Side-chain swaps in a minibinder against an IrrE N-terminal-like protein

The target is an IrrE N-terminal-like domain-containing protein from Bacteroidota, and the sequence used here may be just one domain of it. Its binding site spans several helices and loops, where hydrophobic side chains lie among charged ones.

Target sequence: MNAPLTALKNQRIIDAIVTFLREIGLEVLLERHEGDSFLPGIRIKTGGLSIDPSQVLYPGDILHEAGHLATVTYAVRCKLDGELPDIDLHRGAELMSLAWSYAACLKLEIPPHVVFHQDGYKGDGDHLIRNFEDGIYIGLPMLQYQQMAYDEKNAGILNVKSFPYMQNWICIKEERGDDNI

The starting binder has 64 residues and three helices: HWLPDLFDRVRRENPGDSSEEILVKVLKELLKFLERKMEKRKYEEIYFQAILDLYNVVLRMIND

The two are predicted to dock like this:
Amino acid sequence: MNAPLTALKNQRIIDAIVTFLREIGLEVLLERHEGDSFLPGIRIKTGGLSIDPSQVLYPGDILHEAGHLATVTYAVRCKLDGELPDIDLHRGAELMSLAWSYAACLKLEIPPHVVFHQDGYKGDGDHLIRNFEDGIYIGLPMLQYQQMAYDEKNAGILNVKSFPYMQNWICIKEERGDDNI
Amino acid sequence: HWLPDLFDRVRRENPGDSSEEILVKVLKELLKFLERKMEKRKYEEIYFQAILDLYNVVLRMIND
């Protein structure tokens, strides 16, 4: 059982994440959760997140779920509620969420292992982090397609900063109906 | 979640493998998924380029 110090560290991280998500335009509601949940303390509710901080085991899971919401168009996002179905759209969003949440960790000065944690990846998260630290950005090509971030080549052409700088934290495209990946 | 579930499945199927070996196998499954998308769907050129770029990133991860 963990001591109050770990609970205090988690609360500070949760607070920073919630503040950031609200700043970029995602709806975040803090409330008590009842009943069973796929992710304790983290629910997708009407295109936003409902968070019960007392139940959150891994604060980085908030960023990962936020990535799923942020990387799809508003038309898709506003209809999301509960568990995400396993379809190509959400598989693409999952890959984008890896890069998106890594960039968020850097922006918030949170260690990436908060998102790529042991229980989610059973040690394989360290390899993902190492790839990101080495500049191998799984998910970035799809973030670029979503006009949210750009690799060095395309950033140079557009005269903007490259990933992990995010041009848009929320997808602004007006696309409808097609898979994002 | 699809990617963690894929890691879990590959780990179950290969109980003696190291984390690096599991990652390579997961990435190879991802390549097969991307190959299917490139062959089965009629895409605008920009989307096809994004899928191809992702494919090449995954290849880099496997060879690294």

All structures and binding outcomes described here are computed predictions, not measurements. Each step makes one swap in the current lead, meaning the best design so far.

1. The first swap is tyrosine 47 to methionine, in the binder's third helix. The tyrosine lies against the target's Met142, Tyr145, Asn180 and Ile181, and hydrogen-bonds to the backbone of the last two. The prediction places this variant far below the starting design, which remains the current lead. No reliable bound arrangement emerges, plausibly because methionine supplies neither the broad ring nor the hydroxyl.

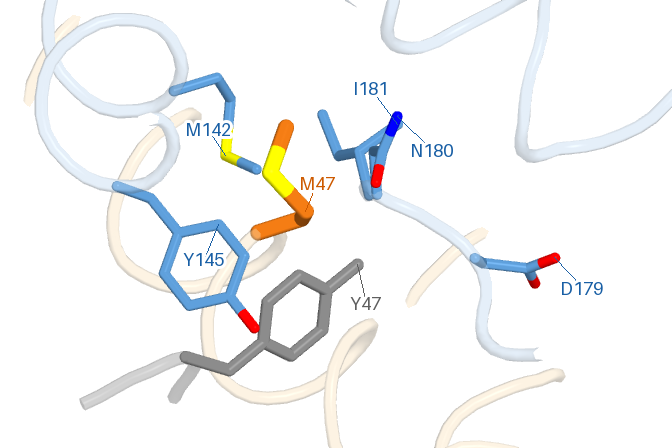
Tyrosine 47 (gray) to methionine (orange), overlaid on the earlier pose, with target residues including Met142, Tyr145, Asn180 and Ile181 in blue. Only one of the repeated predictions is pictured each time, with dashes for its possible hydrogen bonds; the description keeps to bonds found in a majority of the models.

2. Next comes glutamate 20 to arginine, in the second helix, where the glutamate rests against the target's His127. The result is predicted to be a much worse binder, and Glu20 stays. The variant cannot be placed with confidence. Reversing the charge may be unfavorable near the target's Arg130.

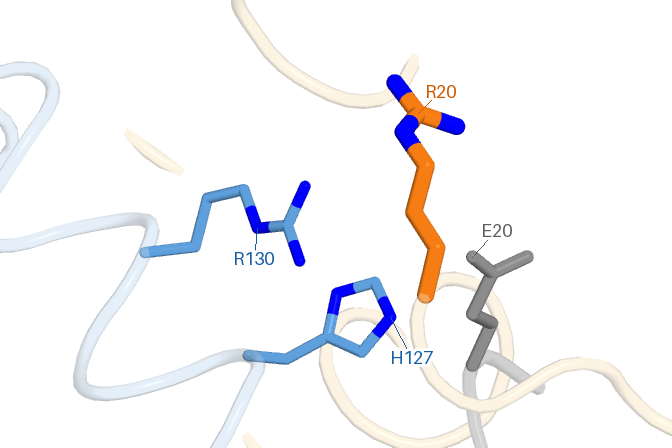
Glutamate 20 to arginine, with the target's His127 and Arg130.

3. At the binder's C-terminus, the swap is aspartate 64 to glutamine. The aspartate touches the target's Ile136 and sits close to its Asp134. Compared with the current lead, this variant shows a gain in predicted affinity, and the swap is carried forward. Gln64 still touches Ile136, so the likely benefit is relief of repulsion between two negative side chains.

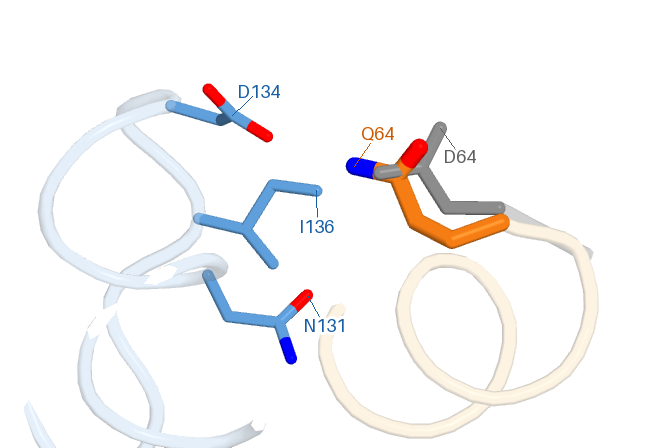
Aspartate 64 to glutamine, with the target's Asn131, Asp134 and Ile136.

4. This step changes arginine 11 to phenylalanine in the first helix. The arginine lies along the target's Lys122 and forms a salt bridge with its Asp124. Computed affinity declines steeply relative to the current lead, so Arg11 is retained. The modelled complex is too uncertain to show new contacts, but an uncharged ring cannot replace the salt bridge, which may account for the loss.

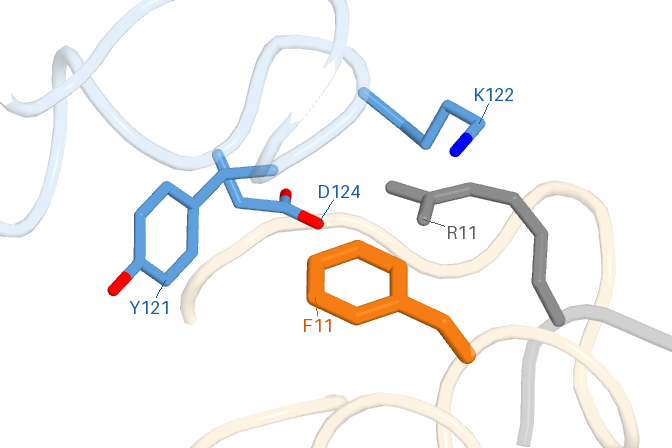
Arginine 11 to phenylalanine, overlaid on the earlier pose, with the target's Tyr121, Lys122 and Asp124.

5. At the N-terminus, histidine 1 to arginine replaces a residue that touches and hydrogen-bonds to the target's Glu65. Predicted binding stays about level, and the current lead keeps His1. The arginine gives up Glu65 and only grazes the target's Glu94. A hydrogen bond at a potentially mobile chain end may be worth little.

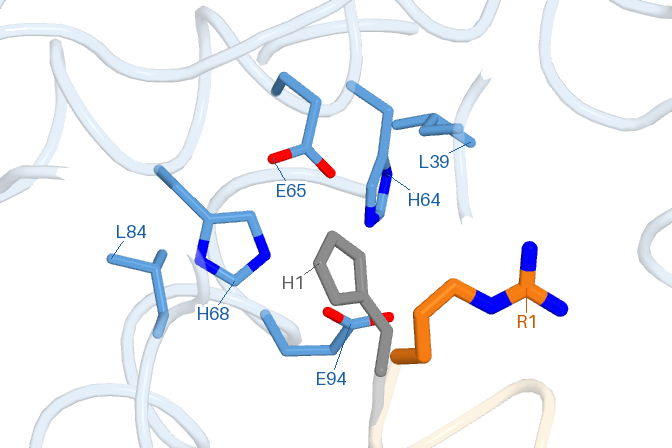
Histidine 1 to arginine, with target residues including His64, Glu65, His68 and Glu94.

6. In the third helix, the swap is aspartate 53 to isoleucine, at a position that meets the target's Pro141. Modelling ranks the variant far below the current lead, and it is set aside. It has no dependable pose to inspect. One possibility is that isoleucine, bulky and branched close to the backbone, crowds the helix's approach to the target.

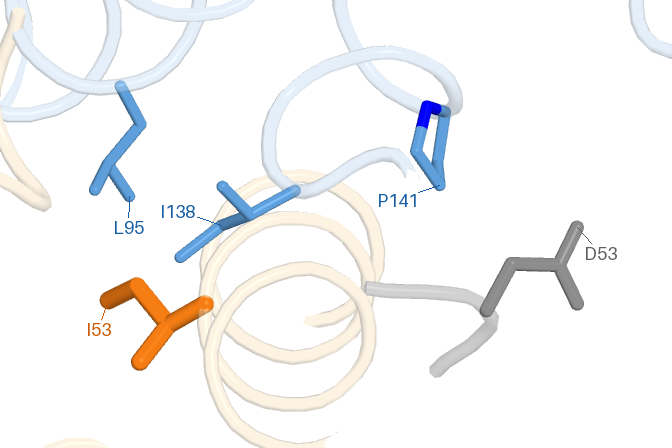
Aspartate 53 to isoleucine, overlaid on the earlier pose, with the target's Leu95, Ile138 and Pro141.

7. Leucine 23 to phenylalanine alters a second-helix residue that leans on the target's His127. This is predicted to be a better binder, and it becomes the current lead. Phe23 keeps the His127 contact and also reaches the target's Leu128. The larger ring probably buries hydrophobic surface that leucine leaves uncovered.

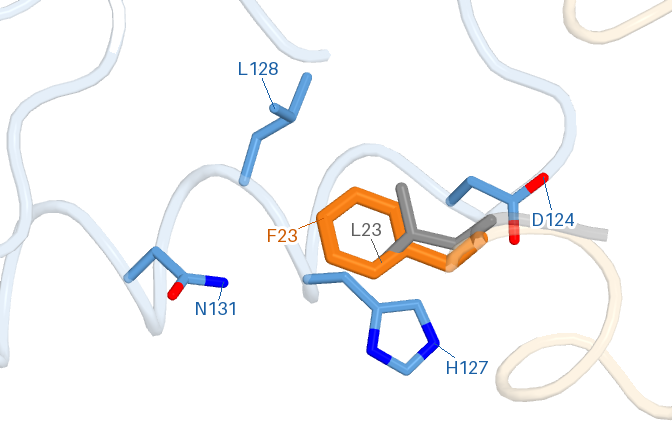
Leucine 23 to phenylalanine, with the target's Asp124, His127, Leu128 and Asn131.

8. Further along that helix comes leucine 30 to glycine. The leucine sits against the target's Leu95. Compared with the current lead, the variant shows a large loss of predicted affinity, so Leu30 stays. No convincing complex forms in the model. Glycine removes the hydrophobic side chain and also tends to destabilize helices, and either effect could be responsible.

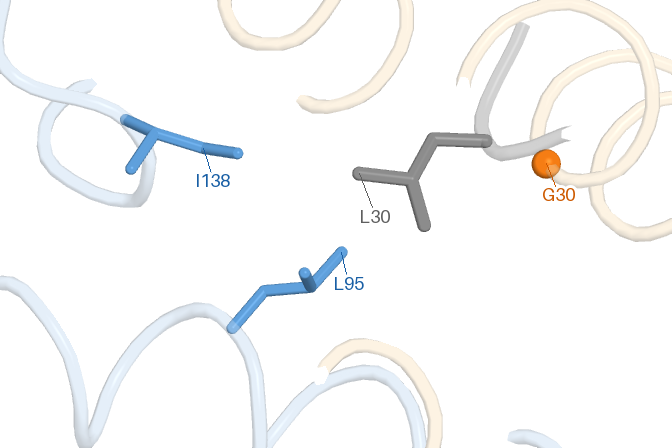
Leucine 30 to glycine, overlaid on the earlier pose, with the target's Leu95 and Ile138.

9. This step revisits the contact with the target's Pro141, changing aspartate 53 to alanine. Computed affinity is on par with the current lead, which keeps Asp53. Alanine still touches Pro141, so the carboxylate appears dispensable. Read alongside step 6, this suggests that isoleucine's trouble lies in its size or shape rather than its lack of charge.

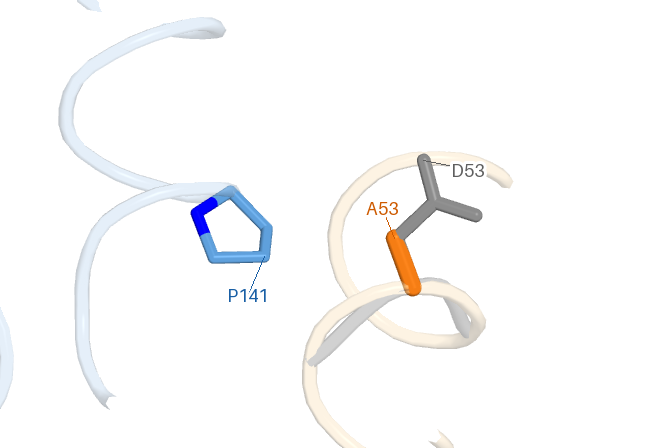
Aspartate 53 to alanine, with the target's Pro141.

10. The swap is now arginine 11 to valine. In the current lead, the arginine hydrogen-bonds to the backbone of the target's Tyr121, besides touching Lys122 and pairing with Asp124. Predicted binding drops sharply, and Arg11 again stays. The variant's placement is uncertain. Since a small and a large hydrophobic residue both fare badly, the position probably depends on arginine's charge, reach and hydrogen bonding.

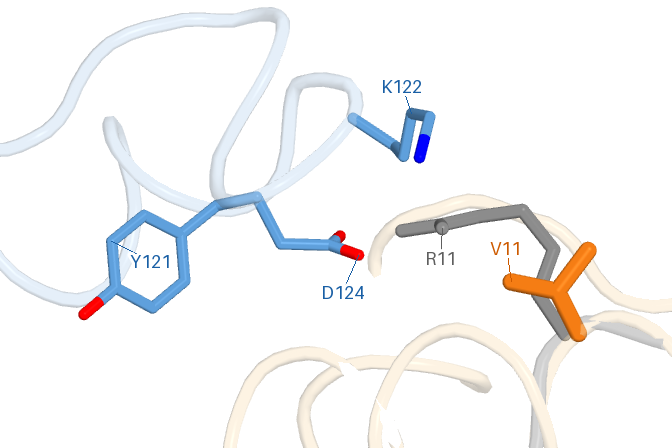
Arginine 11 to valine, overlaid on the earlier pose, with the target's Tyr121, Lys122 and Asp124.

11. Glutamine 64 to threonine replaces a residue that, in the current lead, hydrogen-bonds to the target's Asn131. The prediction puts the two designs about level, and Gln64 remains. Threonine touches the target's Ile136 instead, while the binder's Met61 loses its own contact with that residue. The glutamine's hydrogen bond thus seems unnecessary, consistent with charge removal explaining step 3.

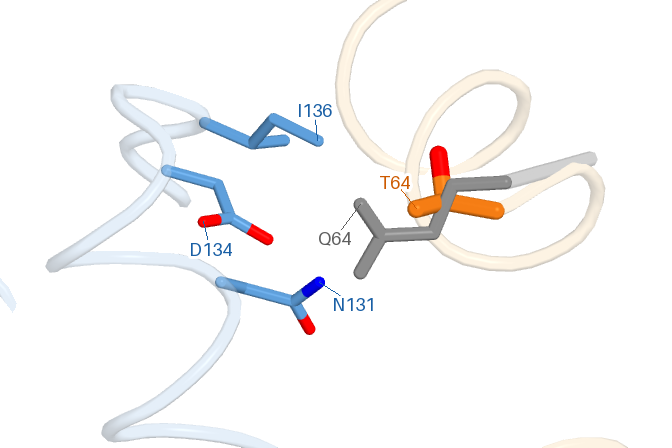
Glutamine 64 to threonine, with the target's Asn131, Asp134 and Ile136.

12. Near the start of the second helix, the swap is serine 19 to leucine. The serine hydrogen-bonds to the target's His127. The variant is expected to be a far worse binder and is not kept. Its bound position cannot be trusted, but leucine's side chain cannot make that hydrogen bond and may be too large for the space.

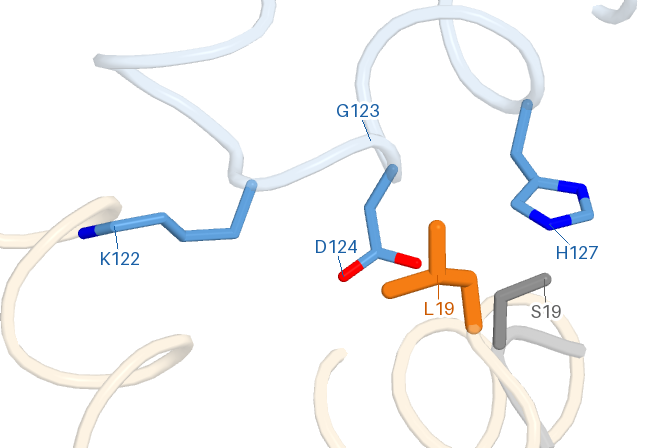
Serine 19 to leucine, overlaid on the earlier pose, with the target's Lys122, Gly123, Asp124 and His127.

13. At the other end of that helix, arginine 41 to histidine changes a residue with no consistent target contact. Relative to the current lead, the variant gains predicted affinity, and it takes over. His41 only brushes the target's Asp179, but contacts shift elsewhere. The binder's Arg36 gains a salt bridge to the target's Asp88, and its Leu54 reaches the target's Ile138. On the other hand, the binder's Glu44 approaches the target's like-charged Asp178, and its Ile51 and Met61 lose touch with the target's Met142 and Ile136, respectively. The benefit may be indirect, as these mixed changes do not clearly explain it.

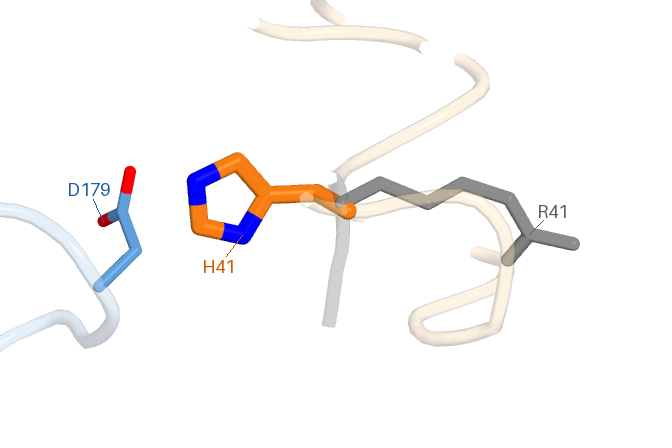
Arginine 41 to histidine, with the target's Asp179.

14. Back at the C-terminus, the swap is glutamine 64 to arginine. The glutamine now hydrogen-bonds to the target's Asp134. Computed affinity roughly matches the current lead, so Gln64 stays. Arg64 forms a salt bridge with Asp134, hydrogen-bonds to the target's Asn131 and touches its Ile136, which the binder's Met61 also regains. However, the new positive charge lies near the target's Arg130, and repulsion may cancel the added interactions.

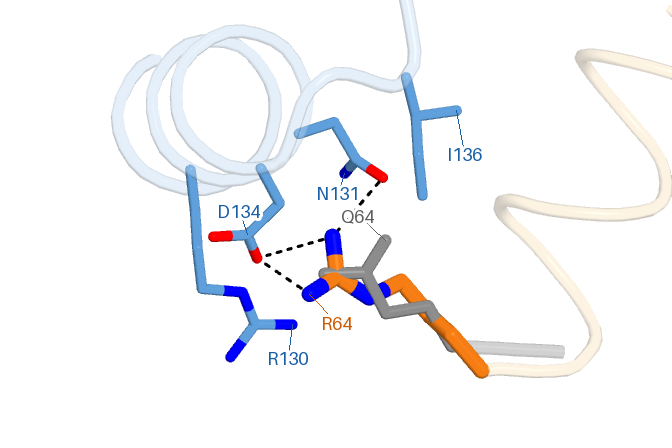
Glutamine 64 to arginine, with the target's Arg130, Asn131, Asp134 and Ile136.

15. Isoleucine 46 to phenylalanine changes a third-helix residue that rests on the target's Tyr145. Predicted binding holds about steady, and Ile46 is retained. The ring makes only glancing contact with Tyr145, while the binder's Tyr47 picks up the target's Asn180 and Ile181, hydrogen-bonding to the latter's backbone. The binder's Glu44 no longer sits near the target's Asp178, and its Gln64 loses the bond to the target's Asp134. These gains and losses may simply balance.

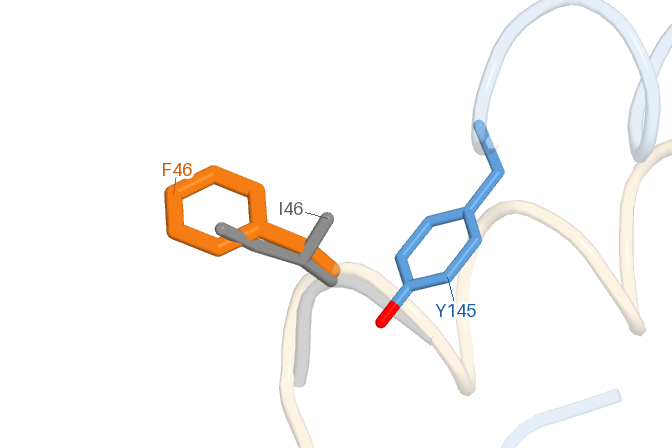
Isoleucine 46 to phenylalanine, with the target's Tyr145.

The best design overall is the one from step 13, which combines aspartate 64 to glutamine, leucine 23 to phenylalanine and arginine 41 to histidine. It is predicted to bind far better than the start, and its interface is modelled with confidence.

Final sequence: HWLPDLFDRVRRENPGDSSEEIFVKVLKELLKFLERKMEKHKYEEIYFQAILDLYNVVLRMINQ

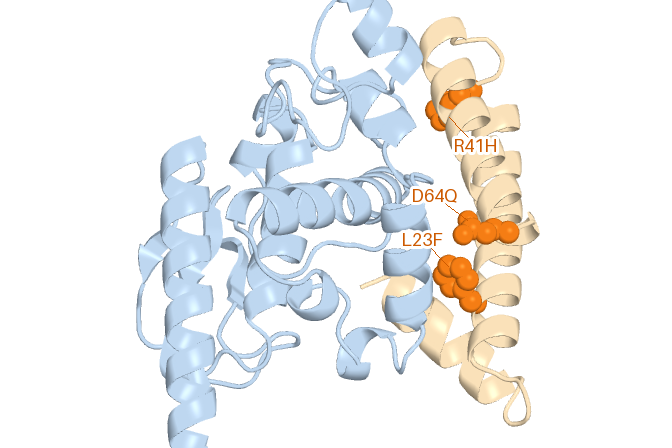
The final complex, with the target in pale blue, the binder in pale orange and the side chains that differ from the start as orange spheres.

Against this target, the predictions favor a hydrophobic binder face with well-fitted side chains: phenylalanine at 23 against the target's His127 and Leu128, leucine at 30 against its Leu95, and tyrosine at 47 against its Tyr145 and C-terminal tail. The binder's Trp2, Leu3, Phe7, Leu54 and Val57 extend this face in the model, though no swap tests them.

They also favor particular polar residues: arginine at 11 to pair with the target's Asp124, and serine at 19 and glutamate at 20 beside its His127. Histidine is preferred to arginine at binder position 41, for unclear reasons. Position 53 accepts a compact aspartate or alanine, position 64 does about equally well with glutamine, threonine or arginine, and positions 1 and 46 tolerate the swaps tried.

The choices the predictions disfavor in the binder are a negative side chain at 64, hydrophobic replacements at 11 or 19, arginine at 20, glycine at 30, methionine at 47 and a bulky, branched residue at 53.